# Reading a Helical Binder on uL10, One Substitution at a Time

The target is bacterial uL10, a large ribosomal subunit protein that helps anchor the ribosome's flexible stalk. The binder is a 63-residue helical minibinder.

Target uL10: MRKGPRPEKVEWVAKMAEALKGCTATFFTSFHGLSTPELNNIRNELKKTGAYFHVIKNNLAKRAFVEAGYDINEDMFRGDNALAISYSDPVEVAKILKKHAEQLEKFLIKGGYLGKEFITPDQIKKLAELPPKPQLVAKLLGTLNAPIQGLVNVLNGVPRNLVYALNAIKEKKEKEG

Starting binder: PSEEDWRNLERHYKKLKAIAKKGDKKALAEYSNRVKAEYAQNGAEEMGIIFMLLEVRVVKALQ

Structure prediction before any mutation:
Amino acid sequence: MRKGPRPEKVEWVAKMAEALKGCTATFFTSFHGLSTPELNNIRNELKKTGAYFHVIKNNLAKRAFVEAGYDINEDMFRGDNALAISYSDPVEVAKILKKHAEQLEKFLIKGGYLGKEFITPDQIKKLAELPPKPQLVAKLLGTLNAPIQGLVNVLNGVPRNLVYALNAIKEKKEKEG
Amino acid sequence: PSEEDWRNLERHYKKLKAIAKKGDKKALAEYSNRVKAEYAQNGAEEMGIIFMLLEVRVVKALQ
């Protein structure tokens, strides 16, 4: 008989791997020396966006990332580690993390993944500085002088009534295709 | 970012969506990786980040 991995570790890795398949972004942080109220403030603010914030065990988390098909950065799985997992707007989560890292000397953003692509702490700060989603859509519409028919409805999955409002702002530029 | 940067992003986004519509996950990943590498090579880091956000939305919209 071969000894197998302990059931609770196998279950944890499987649950984390499934969570990673559904996420839009993940962010690794260091929190050593933060008080419980400080950690809870971060956790609660992230929860309002539908994101999760978990202290992780590095070896189990690394296995989960590999199982979920990530090309892992080994450095992200060293030291104390808490993982923020975004399921909707990665920019909103990045803004929250950046705010707390600026206020709390001991809260550090170590890196992350946007989709499955590794992003550095500097790139996460730039991500946090991006304009809100409606402004980004307006930018794309503003650079498309040729026919835009069909494209606006699919650009980022916005409702049709919002698309009509944005398109009305830009309609004069779409005279001839 | 210049107007040409935004036009280039739109071309990549249209092609990304077309490949995604066909359901070929391997082709989608290959195209996405080429675009990200192009932005990295050209020092267009902000456009690369915006493309990655668009890719995440495309994948999520397909469900």
């Amino acid at each position: 008989m071969r000894k197998g991995p302990r059931p609770e570790k196998v279950e944890w890795v499987a649950k984390m791997a499934e969570a990673l398949k559904g996420c839009t972004a993940t962010f690794f942080t260091s929190f050593h020396g933060l008080s419980t109220p400080e950690l809870n403030n971060i956790r609660n603010e992230l929860k309002k966006t539908g994101a999760y914030f978990h202290v992780i065990k590095n070896n189990l988390a690394k296995r989960a990332f590999v199982e979920a098909g990530y090309d892992i950065n080994e450095d992200m799985f060293r030291g104390d580690n808490a993982l923020a997992i975004s399921y909707s707007d990665p920019v909103e989560v990045a803004k929250i993390l950046k705010k707390h890292a600026e206020q709390l000397e001991k809260f550090l953003i170590k890196g992350g993944y946007l989709g499955k692509e590794f992003i550095t702490p500097d790139q996460i700060k730039k991500l946090a500085e991006l304009p809100p989603k409606p402004q980004l859509v307006a930018k794309l519409l503003g650079t498309l002088n040729a026919p835009i028919q069909g494209l606006v409805n699919v650009l980022n999955g916005v409702p049709r009534n919002l698309v009509y409002a944005l398109n009305a702002i830009k309609e004069k530029k779409e005279k001839e295709g | 970012p210049s107007e040409e940067d935004w036009r280039n992003l739109e071309r990549h986004y249209k092609k990304l969506k077309a490949i995604a519509k066909k359901g070929d996950k391997k082709a989608l990943a290959e195209y996405s990786n080429r675009v990200k590498a192009e932005y990295a090579q050209n020092g267009a880091e902000e456009m690369g980040i915006i493309f990655m956000l668009l890719e995440v939305r495309v994948v999520k919209a397909l469900q």

Structures and outcomes here are computed, not measured: a prediction model builds each variant's complex, and its confidence in the interface decides the ranking.

## The site

The binder's helix 3 does most of the work. Its I49, I50 and L53 rest against greasy target helix residues such as L127, L130 and L136, while M52 and V56 reach the target strands at L114. V56 also meets target T24, and M52 meets target E117.

Charge frames this core. Binder E45 pairs with target K126, and binder K36 in helix 2 pairs with target E117. Binder R57, however, lies near target K133, which has the same charge. In helix 1, binder W6 and L9 cover target L140, and E10 touches target L144.

Each round changes the template, meaning the best-ranked design so far. A substitution is carried forward only if it ranks higher.

## Round 1: E10Q

E10Q, in helix 1, ranks higher than the starting design and becomes the template. The old glutamate only leans on target L144. The new glutamine hydrogen-bonds to the backbone of target L140 and to target T143. A neutral amide probably suits this spot better than a charge with no partner.

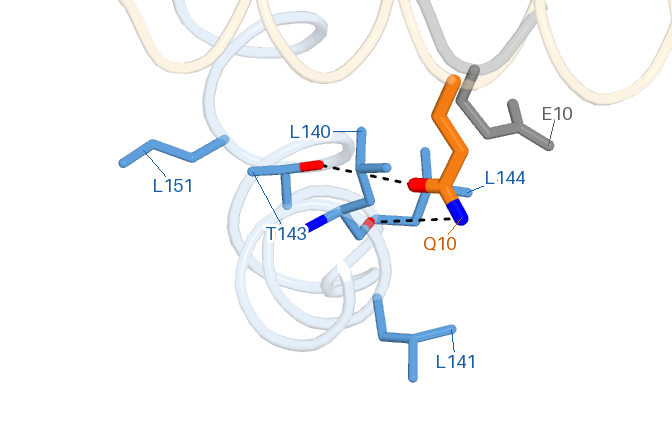
The E10Q substitution, with the old side chain gray, the new one orange and target residues including L140, T143 and L144 in blue. Only one of the repeated predictions is pictured each time, with dashes for its possible hydrogen bonds; the text goes by what most predictions agree on, which may be fewer bonds.

## Round 2: R7K

R7K, also in helix 1, leaves predicted binding unchanged, so the template stays. R7 is only loosely near target N145, and K7 is just as loosely near target T143. Swapping one positive side chain for another at the rim likely matters little because neither makes a firm contact.

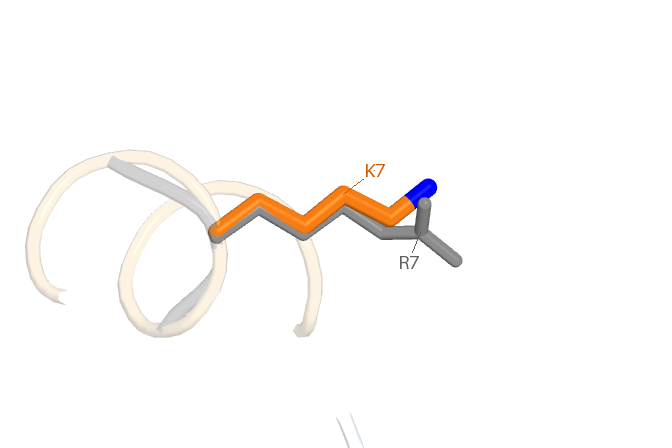
The R7K substitution, with the old binder laid onto the new pose and no target residue close enough to be drawn.

## Round 3: V56A

V56A, in helix 3, is disfavored by the calculation, and the template keeps its valine. V56 fills space against target T24 and L114; A56 comes only loosely near target G115. The likely reason is size, since alanine is too small to replace the lost greasy contact. Binder K60 also loses its hydrogen bond to the backbone of target Y87, and binder E55 now sits close to target E117, a like charge.

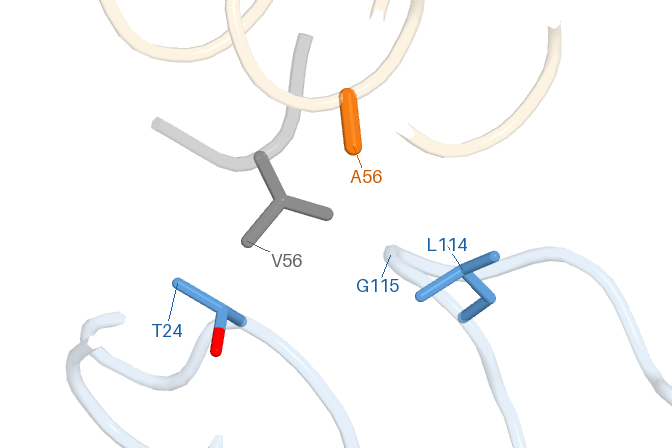
The V56A substitution beside target T24, L114 and G115.

## Round 4: R57Q

R57Q, near the end of helix 3, ranks level with the template and is not adopted. R57 lies along target K133, whereas Q57 makes only slight contact with target S88 and K133. Removing the like charge may help, but glutamine offers little in its place. Binder L54 also loses its contact with target L140.

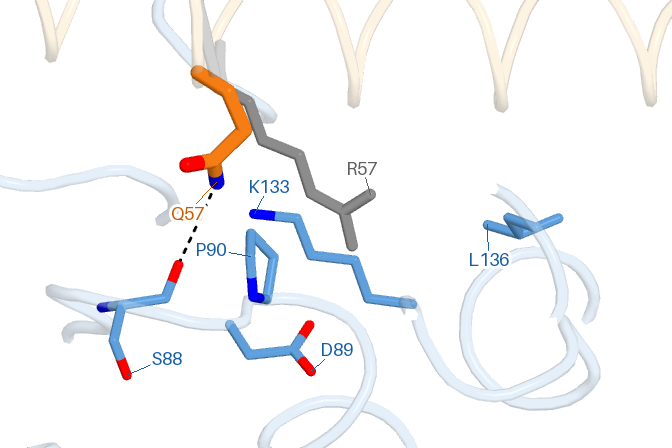
The R57Q substitution, with target S88, P90 and K133 among the residues drawn.

## Round 5: I50F

I50F, in the middle of helix 3, sharply reduces predicted binding, and the template is kept. I50 rests against target L130. F50 touches L130, P131 and L136, so it gains contacts even as the ranking falls. The contact list does not explain that drop. One possibility is that the rigid ring is too bulky here; neighboring binder I49 does lose its contact with target Q123.

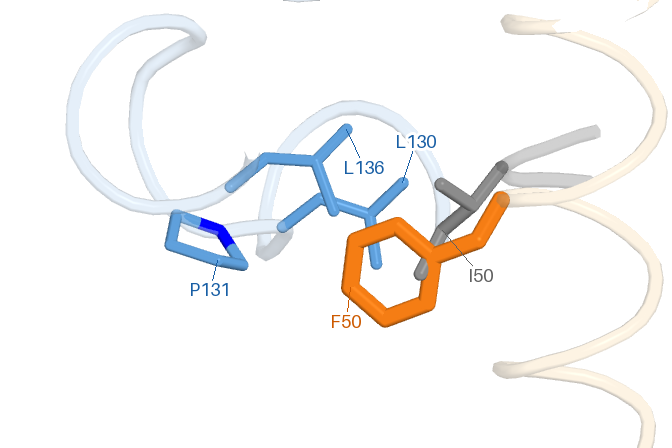
The I50F substitution beside target L130, P131 and L136.

## Round 6: R57F

R57F returns to position 57 and ranks higher, so F57 joins Q10 in the template. R57 meets only target K133; F57 covers target D89, P90 and K133. The gain plausibly comes from replacing a like charge with a broad aromatic surface. Glutamine also removed that charge, but without this coverage and without a gain. The improvement comes even though binder K60 loses its hydrogen bond to the backbone of target Y87.

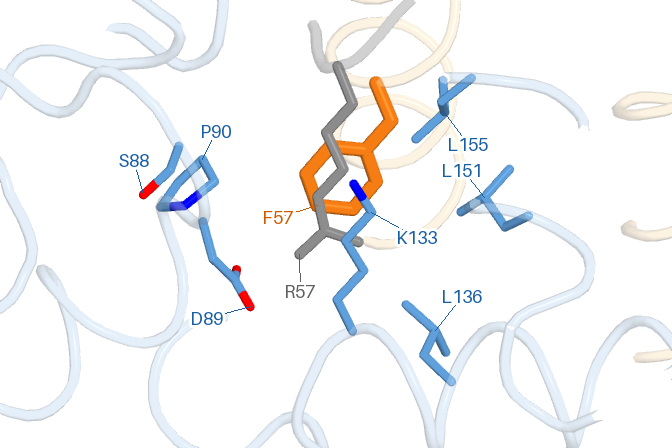
The R57F substitution, with target D89, P90 and K133 among the residues drawn.

## Round 7: M52I

M52I, in helix 3, makes no real difference to the ranking, and methionine stays in the template. M52 reaches target L114, E117 and I119. I52 keeps the first two and gives up I119. Both side chains are greasy and similar in size, which probably explains why the model treats them alike.

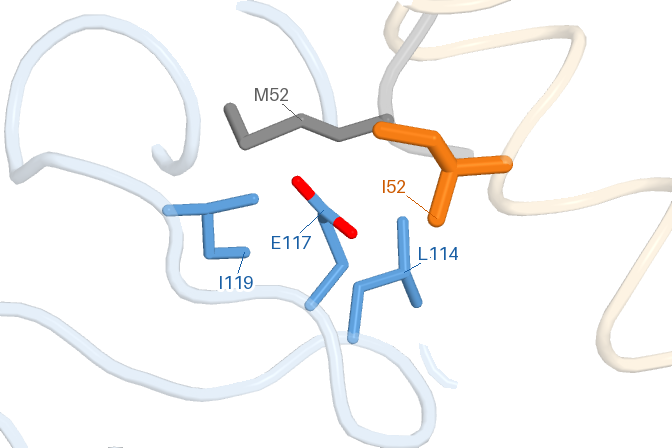
The M52I substitution beside target L114, E117 and I119.

## Round 8: K36H and F57W

K36H in helix 2 and F57W in helix 3 are made together, and the pair ranks lower, so neither is kept. K36 has a salt bridge with target E117, while H36 has no steady target contact. W57 keeps K133 but trades target D89 and P90 for L136 and V137. Binder L53 also loses target L127. The lost charge pair is a plausible cause, but this round cannot separate it from the effect of the larger ring.

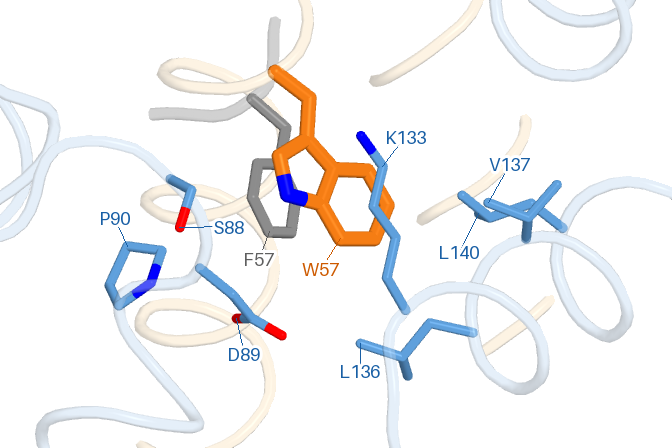
The F57W substitution, with target D89, P90, K133, L136 and V137 among the residues drawn.

## Round 9: I49D and K60T

I49D and K60T, both in helix 3, are also tried together, and the calculation strongly disfavors the pair. The template is unchanged. I49 sits against target Q123, K126 and L127; D49 forms a salt bridge with K126 instead. K60 hydrogen-bonds to the backbone of target G22 and touches T24, whereas T60 touches T24 and P90. The binder also settles into a different pose, so the fall cannot be assigned to either substitution. A charge placed beside greasy L127 may contribute.

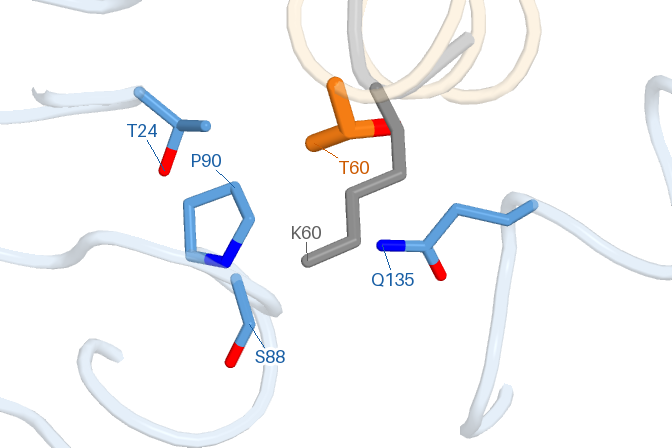
The K60T substitution, with the old binder laid onto the new pose and target T24 and P90 among the residues drawn.

## Round 10: M52D

M52D puts an acid in helix 3 and ranks far lower, so M52 remains. The methionine touches target L114, E117 and I119. With D52 the model cannot settle on a reliable complex, leaving no new contacts to interpret. A negative charge facing greasy residues and the like-charged E117 is a likely problem.

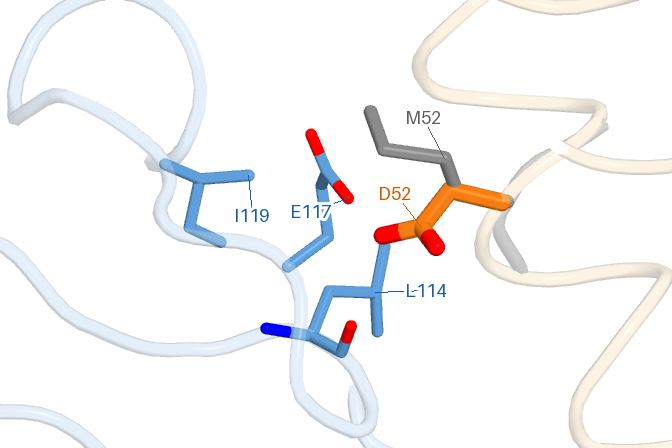
The M52D substitution, with the variant laid onto the earlier pose beside target L114, E117 and I119.

## Round 11: I49Q

I49Q tests position 49 alone, and predicted binding is greatly reduced. The template keeps I49, which lies against target Q123, K126 and L127. For Q49 the predicted arrangement is too uncertain to read. Glutamine is uncharged, so polarity alone may be enough to upset this part of the core.

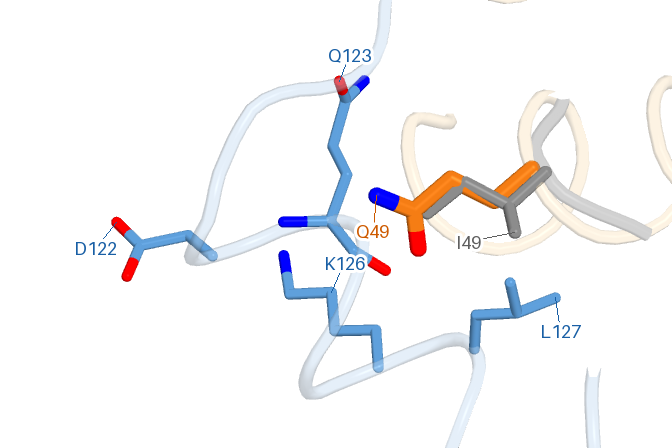
The I49Q substitution, with the variant laid onto the earlier pose beside target D122, Q123, K126 and L127.

## Round 12: L54Q

L54Q, in helix 3, ranks lower, and leucine stays. L54 bridges target L136 and L140; Q54 holds only L140. Nearby, binder I50 loses L136 and binder L53 loses L127. A polar amide is probably a poor match for these target leucines.

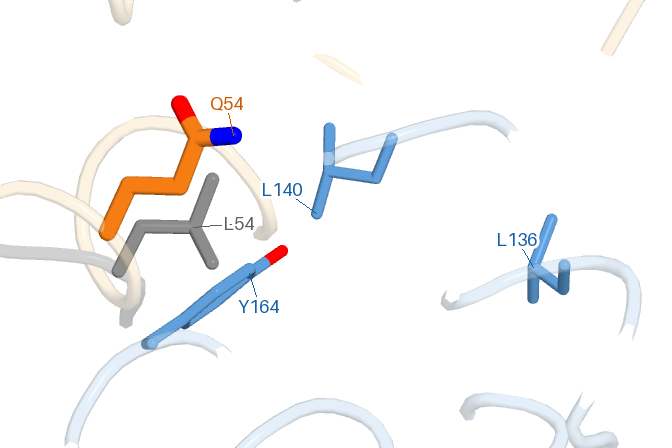
The L54Q substitution, with target L136 and L140 among the residues drawn.

## Round 13: K36R

K36R, in helix 2, is neither favored nor disfavored, so the template keeps lysine. K36 forms a salt bridge with target E117, and R36 forms one too while also resting against it. The positive charge is preserved, which likely accounts for the steady ranking.

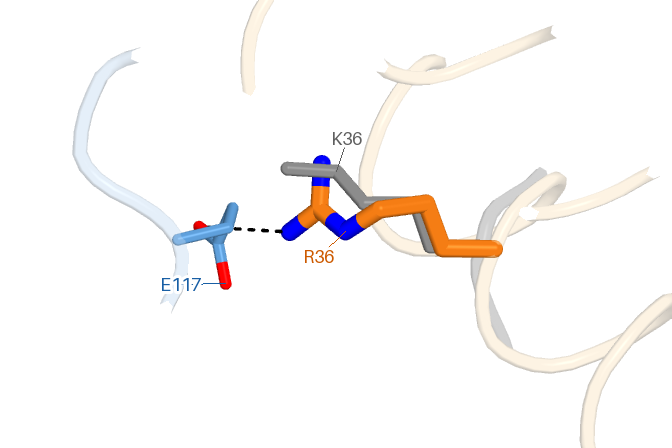
The K36R substitution beside target E117.

## Round 14: F57D

F57D swaps the aromatic ring for an acid, yet it ranks about the same as the template, which keeps F57. The ring covers target D89, P90 and K133; D57 gives up the first two but forms a salt bridge with K133. That opposite-charge pair may offset the lost surface. Elsewhere, binder E46 gains target L130, while binder L53 loses L127 and binder K60 loses T24.

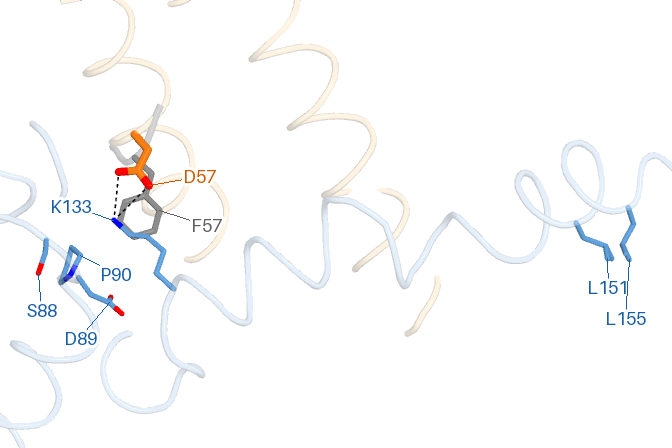
The F57D substitution, with target D89, P90 and K133 among the residues drawn.

## Round 15: I49L and I50M

I49L and I50M, neighbors in helix 3, are made together and rank higher, so both enter the template. I49 touches target Q123, K126 and L127, but L49 keeps only Q123. I50 touches L130 and L136, but M50 keeps only L130. Binder E46 gains L130. These contacts, fewer at both changed positions, do not explain the improvement. Both new side chains stay greasy and flexible, which may help them fit, but the credit belongs to the pair.

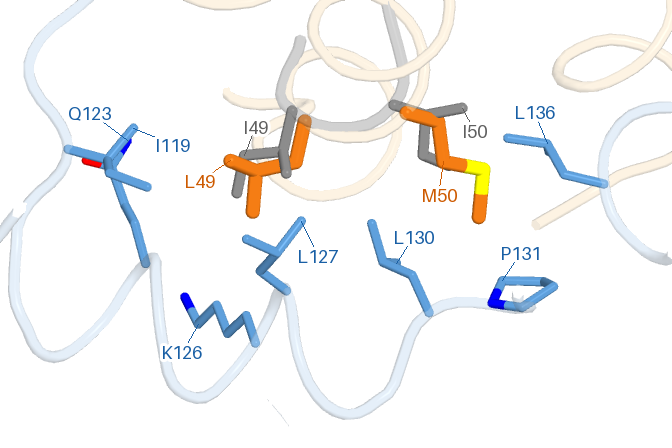
The I49L and I50M substitutions, with target Q123, K126, L127, L130 and L136 among the residues drawn.

## Round 16: L49K

L49K places a positive charge at position 49, and the ranking drops steeply. The template keeps L49, which rests against target Q123. K49 yields no dependable complex, so its contacts cannot be read. Its charge probably suits neither the nearby target K126 nor the greasy surroundings.

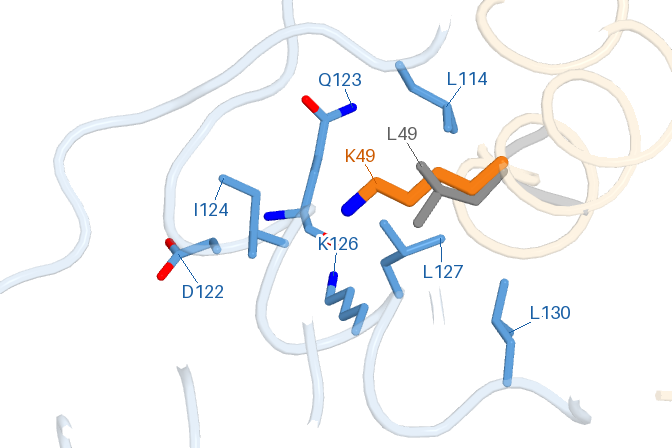
The L49K substitution, with the variant laid onto the earlier pose and target Q123, K126 and L127 among the residues drawn.

## Round 17: L54F

L54F, in helix 3, ranks lower, and L54 is retained. Both side chains touch target L136 and L140, so the direct contacts look equivalent. The differences lie around them: binder W6 loses both of those leucines and binder F57 loses D89, although binder E45 gains a contact with K126. The larger ring may be crowding its neighbors.

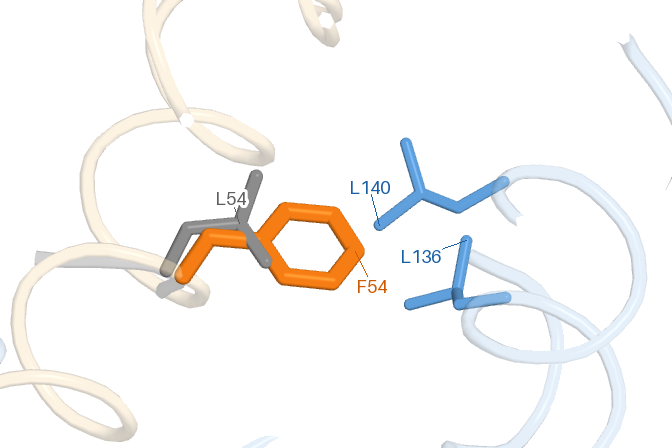
The L54F substitution, with the old binder laid onto the new pose beside target L136 and L140.

## Round 18: L49Y

L49Y is strongly disfavored by the calculation, leaving the template as it was. L49 sits against target Q123, while the model finds no trustworthy placement for the Y49 variant. Tyrosine is both larger and more polar than leucine, and either property could be at fault.

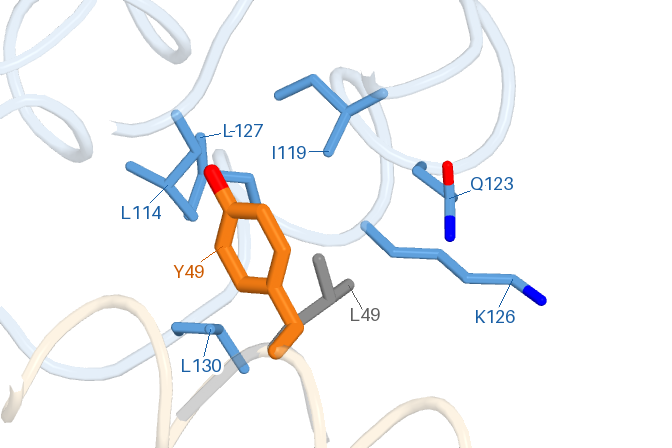
The L49Y substitution, with the variant laid onto the earlier pose and target Q123, K126 and L127 among the residues drawn.

## The final design

The best-ranked design carries E10Q, I49L, I50M and R57F. Its predicted binding is far better than the starting design's, and the model is confident in its interface.

Final binder: PSEEDWRNLQRHYKKLKAIAKKGDKKALAEYSNRVKAEYAQNGAEEMGLMFMLLEVFVVKALQ

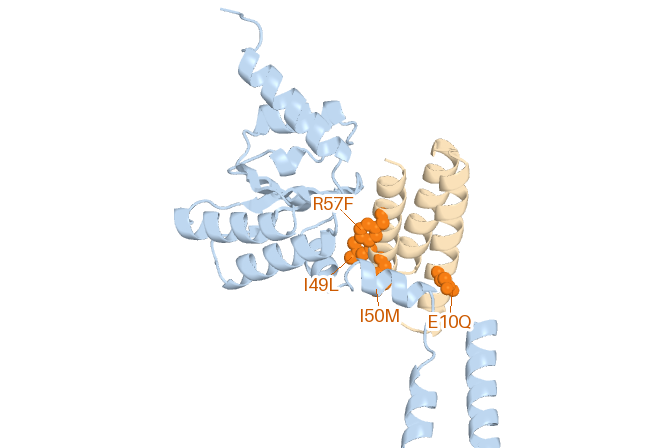
The whole final complex, with the target pale blue, the binder pale orange and the side chains that differ from the start shown as orange spheres.

## What this target wants from a binder

The predictions favor a greasy stripe along helix 3, with fitted sizes. Position 49 accepts isoleucine or leucine; glutamine, lysine and tyrosine each rank far lower, as does aspartate, though that was tested only alongside K60T. Position 50 takes isoleucine, or methionine when paired with I49L, but not phenylalanine. Position 52 accepts methionine or isoleucine and rejects aspartate. Position 54 prefers leucine to both glutamine and phenylalanine, and position 56 prefers valine to alanine.

Around that stripe, charge should match the target. Position 36 wants a positive side chain for target E117, with lysine and arginine equivalent. Binder E45 appears well matched to target K126 and Q123, though it was never varied. Near target K133, position 57 does best with phenylalanine or aspartate, and arginine and glutamine rank below phenylalanine. Tryptophan there remains unresolved because it was tested only with K36H.

In helix 1, position 10 favors a neutral glutamine that can hydrogen-bond near target L140 and T143, while W6 and L9 supply untested greasy cover.

What to avoid is polar or charged groups in the greasy stripe, bulky rings at positions 49, 50 and 54, and like charges facing each other. Counting contacts is not enough: I50F gains them and falls, while I49L with I50M loses them and rises.